Student: A loop of the target, a bacterial YlxR domain-containing protein, presents a phenylalanine to a 65-residue minibinder.

The target is: MTDRRCVSCWKIKNRNDLIKITARNTDGKVIINPDSVTFGRSAYLCYNEVCIESVFKKNKLAKHLKASIPNELKGQLLDELRNS

The starting binder is: SAFLRMIRGMSIDNLERFANFLIREYYRLKGEGASRGLVRMYAMMVNATQDELDYKRMLAEEAAQ

How do they meet?

Tutor: All structures and outcomes here are computed rather than measured, so real binding may differ. That phenylalanine, F39, is surrounded by binder I23 and Y26 from helix 2 and V46 from helix 3. Helix 3 continues across the target's strands, meeting R4, R5, W10, R41 and Y44. Each mutant is compared with its parent, the best design so far.

Student: What do N47Y and D54F do?

Tutor: The mutant is predicted to bind far worse. On helix 3, N47 loses its hydrogen bond to the target's S36 backbone, and D54 its bond to target Y44. Both rings find new contacts, but binder D51 loses its salt bridge with target R15. The added packing apparently cannot replace these polar links.

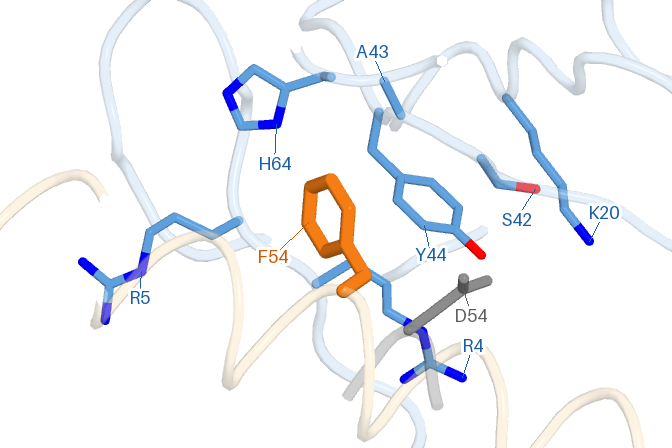
D54F is shown with the old side chain gray, the new one orange, and target residues, including S42, A43 and Y44, blue. These views use one predicted model apiece and draw its polar contacts as dashes; the description keeps to bonds found in a majority of the models.

Student: And Q50A with M58R?

Tutor: They are predicted to destabilize the complex greatly. In the parent, Q50 rests against target G40 and M58 against target R5. The mutant cannot be placed reliably, so its contacts are unknown.

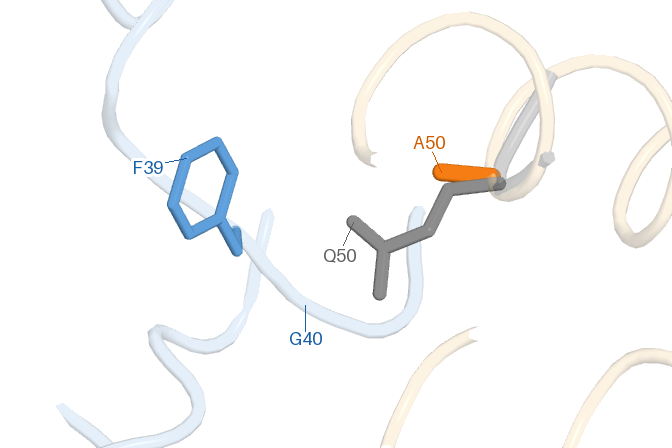
Q50A is overlaid on the parent's pose beside target F39 and G40.

Student: What about D54L and E61A?

Tutor: This mutant is predicted to bind worse. Neither new side chain can hydrogen-bond, so the bonds to target Y44 and H64 disappear. The binder shifts, with L54 against target V7 and H64, and A61 only grazing K63.

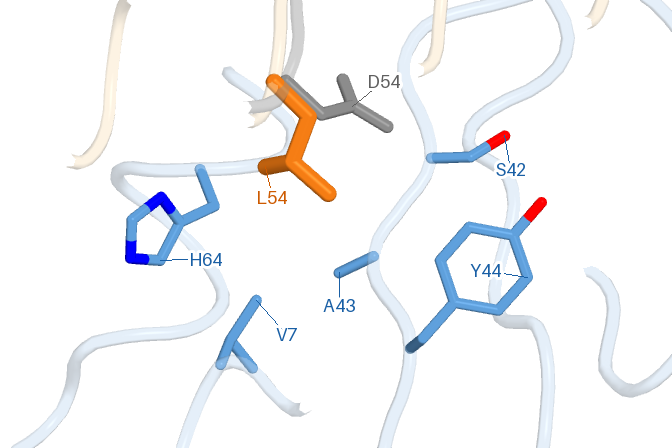
D54L appears near target V7, Y44 and H64, with the parent overlaid on the new pose.

Student: How do R8V and E61Y fare?

Tutor: Predicted binding is about unchanged. V8, on helix 1, lets go of target M1, while Y61 lies against target K63 and H64 and hydrogen-bonds to K63. Binder D51 loses its bridge to target R15, so gains and losses may cancel.

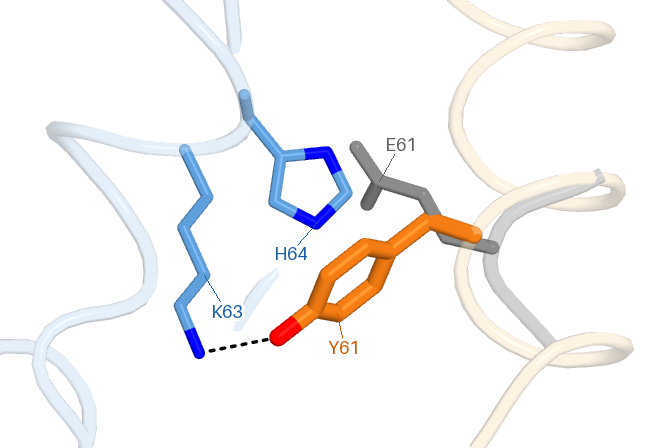
E61Y appears beside target K63 and H64, with the parent overlaid on the new pose.

Student: What happens with V46R and E62D?

Tutor: The mutant is predicted to bind much worse, with no dependable pose. V46 touches target F39 in the parent, and E62 pairs with target R5. A long, charged arginine probably suits the nonpolar cluster around F39 poorly, though the shorter acid could also matter.

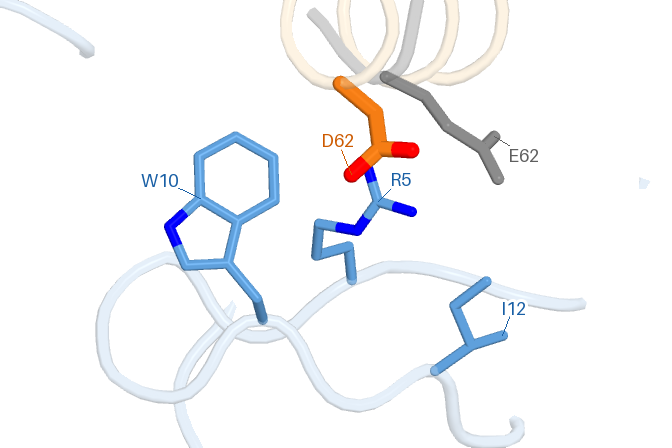
E62D is overlaid on the parent's pose near target R5, W10 and I12.

Student: And R8F with Q50S?

Tutor: A large destabilization is predicted. The original residues touch target M1 and G40, respectively, but the mutant's placement is uncertain. Alanine and serine at 50 both accompany large losses, hinting that this position needs bulk.

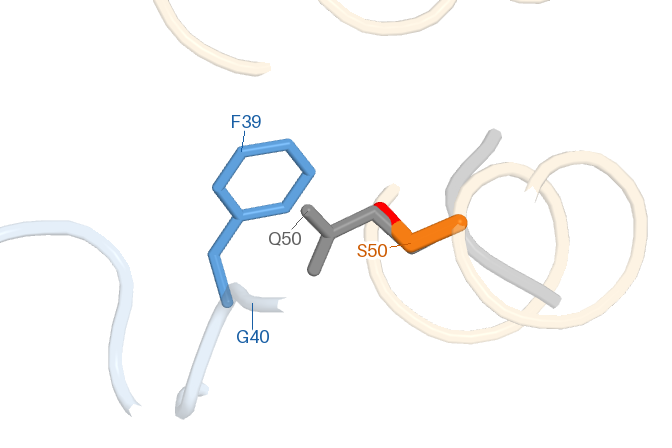
Q50S is shown beside target F39 and G40.

Student: What do Y26I and E61R change?

Tutor: They are predicted to make binding far worse, and no clear arrangement emerges. Y26I removes the ring lying against target V37 and F39. E61R puts a positive charge where glutamate bonds to target H64, near two target lysines. Either could be responsible.

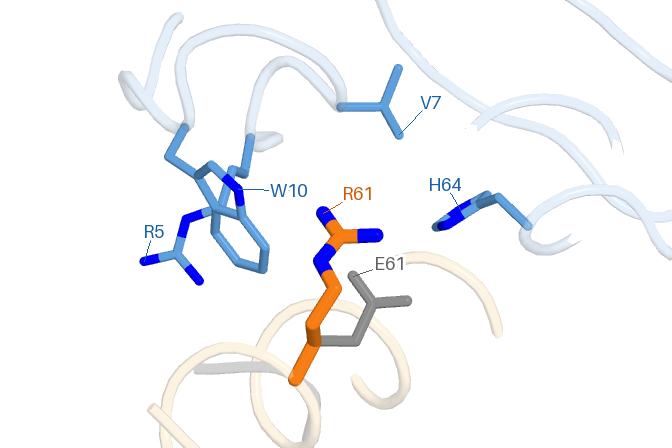
E61R is overlaid on the parent's pose near target R5, W10 and H64.

Student: How about N47S and E62Y?

Tutor: These are predicted to destabilize the complex. The shorter S47 no longer reaches the target's S36 backbone, and Y62 exchanges a salt bridge with target R5 for packing against R5 and W10. The starting design remains the parent.

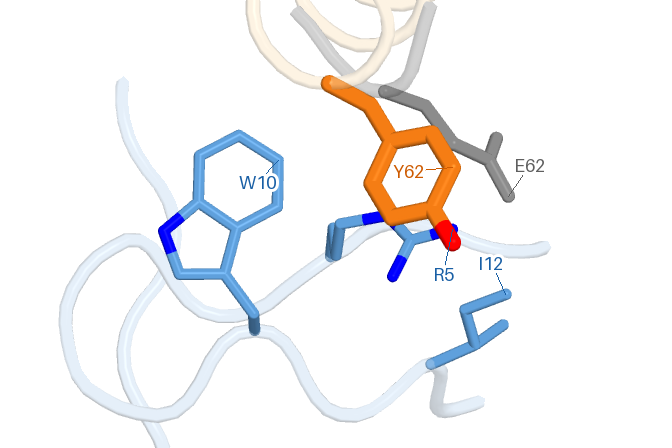
E62Y is shown with target R5, W10 and I12.

Student: What about Q50L and A64E?

Tutor: This mutant is predicted to bind better and becomes the parent. Where glutamine touches target G40, leucine joins the cluster around F39, plausibly covering more of the ring with nonpolar surface. Binder position 64, near the end of helix 3, makes no consistent contact before or after. That points toward leucine, although neither substitution is tested alone.

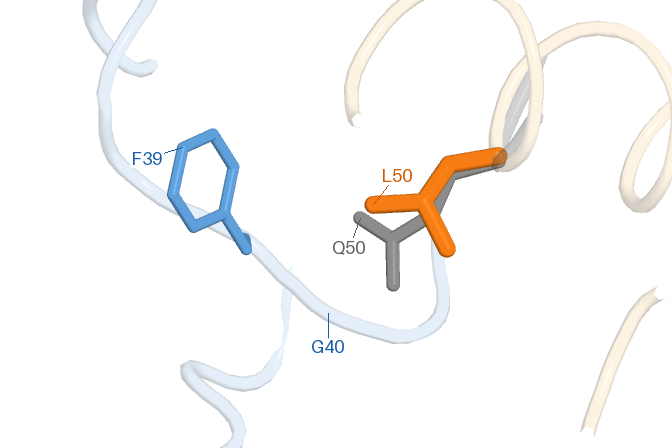
Q50L is shown next to target F39 and G40.

Student: And Y55V with M58R?

Tutor: The complex is predicted to be about as stable, so the parent stays. V55 gives up target M1, and position 58 moves from target R4 and R5 to H64. Those original contacts seem replaceable. Tolerance of M58R here also makes Q50A the likelier cause of their earlier joint loss.

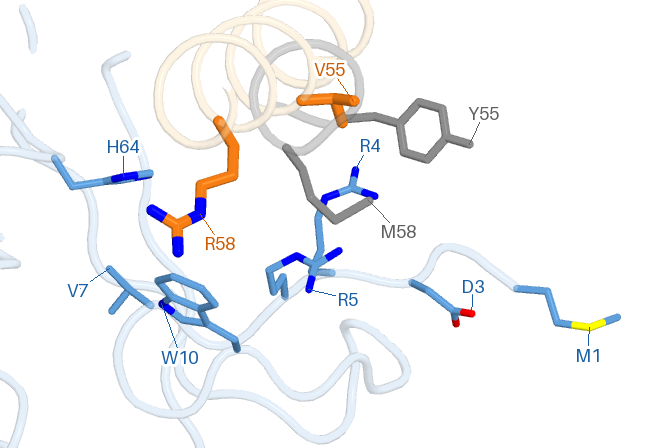
M58R and Y55V are shown with target M1, R4, R5 and H64.

Student: What follows from N47E and E61Y?

Tutor: The mutant is predicted to bind far worse and has no trustworthy pose. The parent's residues hydrogen-bond to target S36 and H64. Since E61Y is tolerated alongside R8V, suspicion falls on N47E: unlike asparagine, glutamate cannot donate a hydrogen bond to a backbone carbonyl.

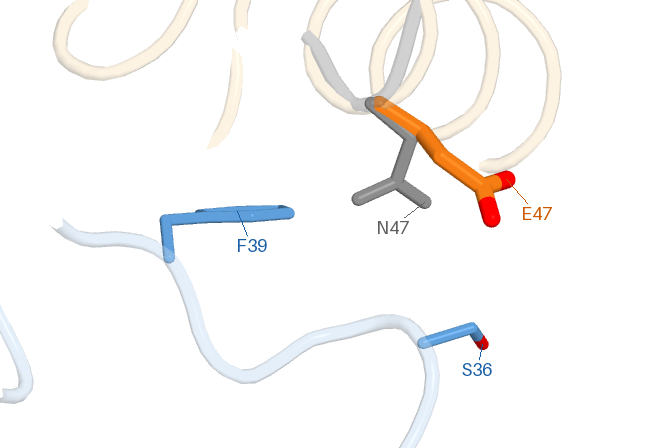
N47E is overlaid on the parent's pose beside target S36 and F39.

Student: How do Y55D and R57Y fare?

Tutor: They are predicted to stabilize the complex, and both carry forward. Position 55 trades contact with target M1 for a salt bridge to R4. Y57 keeps the packing against target R41 while removing a positive charge beside it. Both changes plausibly suit this arginine-rich surface.

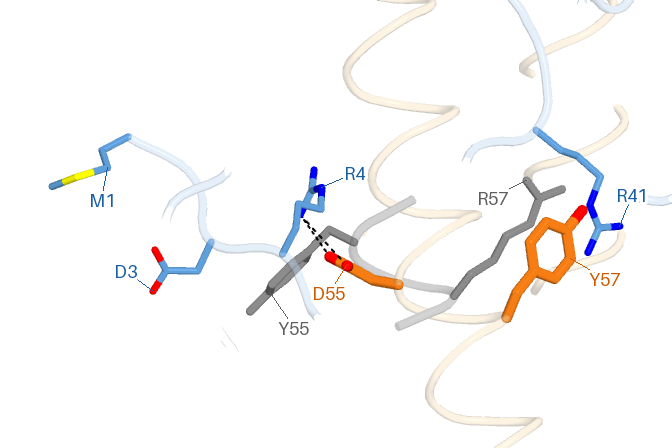
R57Y and Y55D are shown with target M1, R4 and R41.

Student: What about D54S and E62D?

Tutor: The mutant is predicted to bind about equally well, and neither substitution is kept. D54 only brushes the target in this parent, whereas S54 hydrogen-bonds to the target's S42 backbone. Either acid at 62 touches target W10. Lost links from binder D51 to target R15 and binder E61 to target H64 may offset the gains.

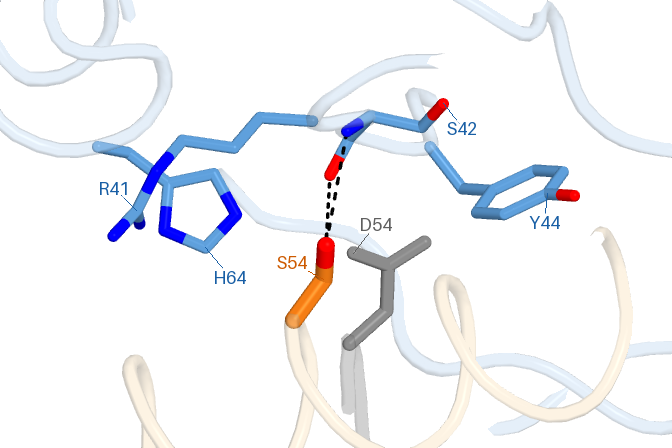
D54S is shown among target R41, S42, Y44 and H64.

Student: And I23L with Y26I?

Tutor: These are predicted to destabilize the complex severely, leaving its geometry unresolved. Both original helix 2 residues press against target F39. The replacements are still hydrophobic, so shape probably matters too.

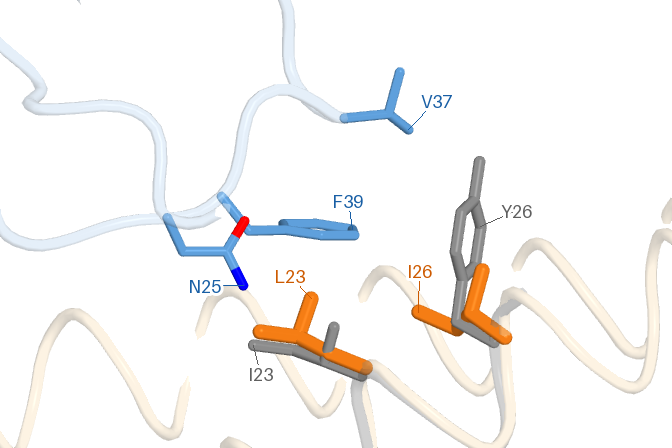
I23L and Y26I are overlaid on the parent's pose near target N25, V37 and F39.

Student: What do D54H and E61Y do?

Tutor: The mutant is predicted to bind better and becomes the parent. H54 hydrogen-bonds to the target's S42 backbone, as serine does, but also lies against R4 and Y44. Y61 replaces a hydrogen bond to target H64 with one to K60, and nestles against W10, K63 and H64. Elsewhere, binder E16 gains a salt bridge with target R41. Polar rings may help by combining packing with hydrogen bonding, though the credit cannot be divided.

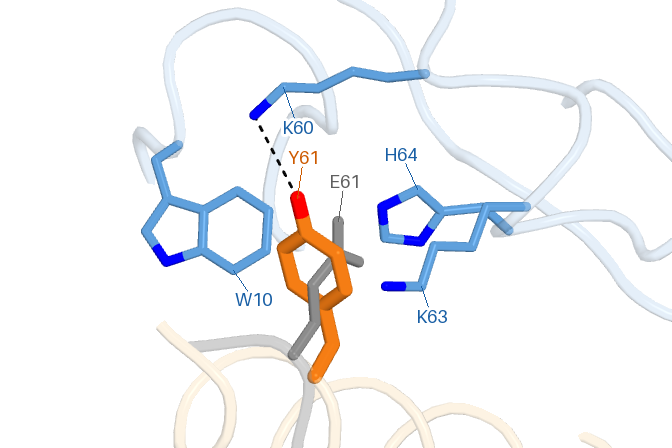
E61Y is shown with target W10, K60, K63 and H64.

Student: How about Y26E and Y61F?

Tutor: This mutant is predicted to bind much worse, in a different pose. E26 loses hold of target V37 and F39, nonpolar partners ill suited to a charge. F61 lacks the hydroxyl for bonding to target K60 and retains only W10.

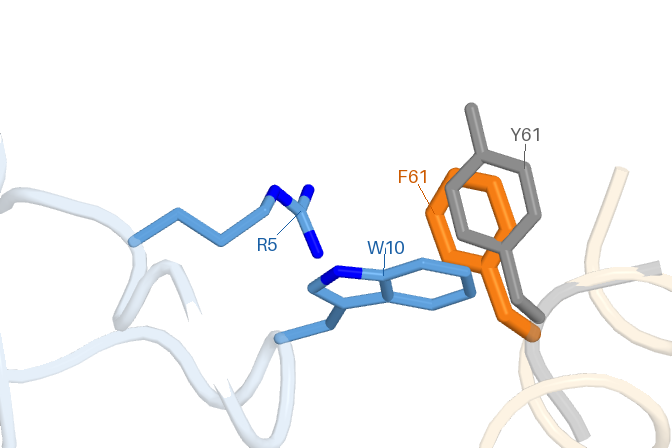
Y61F appears near target R5 and W10, with the parent overlaid on the new pose.

Student: Which design is best overall?

Tutor: The one carrying Q50L, D54H, Y55D, R57Y, E61Y and A64E. It is predicted to bind far better than the start, with a confidently modelled interface in which binder E64 also pairs with target K63.

Its sequence is: SAFLRMIRGMSIDNLERFANFLIREYYRLKGEGASRGLVRMYAMMVNATLDELHDKYMLAYEAEQ

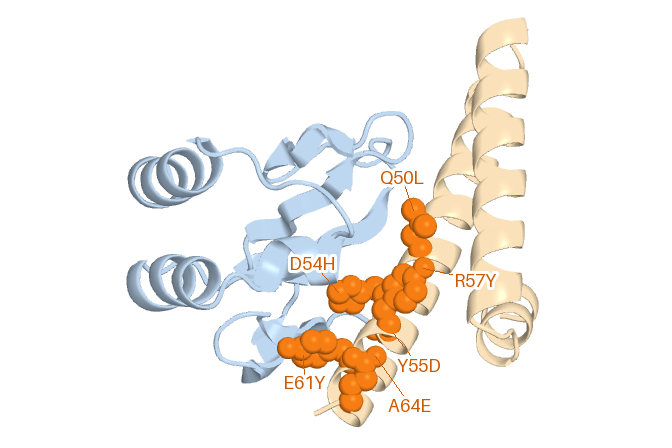
The whole final complex shows the target in pale blue and the binder in pale orange, with side chains that differ from the start as orange spheres.

Student: So what does this target want from a binder?

Tutor: The substitutions come in pairs, so individual preferences are inferences. The predictions favor enclosing target F39 with binder I23, Y26, V46 and L50, while N47 bonds to the same loop's backbone. They favor acids at binder 51 and 55 facing the target's arginines, and an uncharged ring at 57 against target R41. At 54 and 61, they favor rings that also hydrogen-bond, histidine and tyrosine respectively. They disfavor charge at 26 or 46, losing the ring at 26, small residues at 50, replacing N47, and purely nonpolar side chains at 54.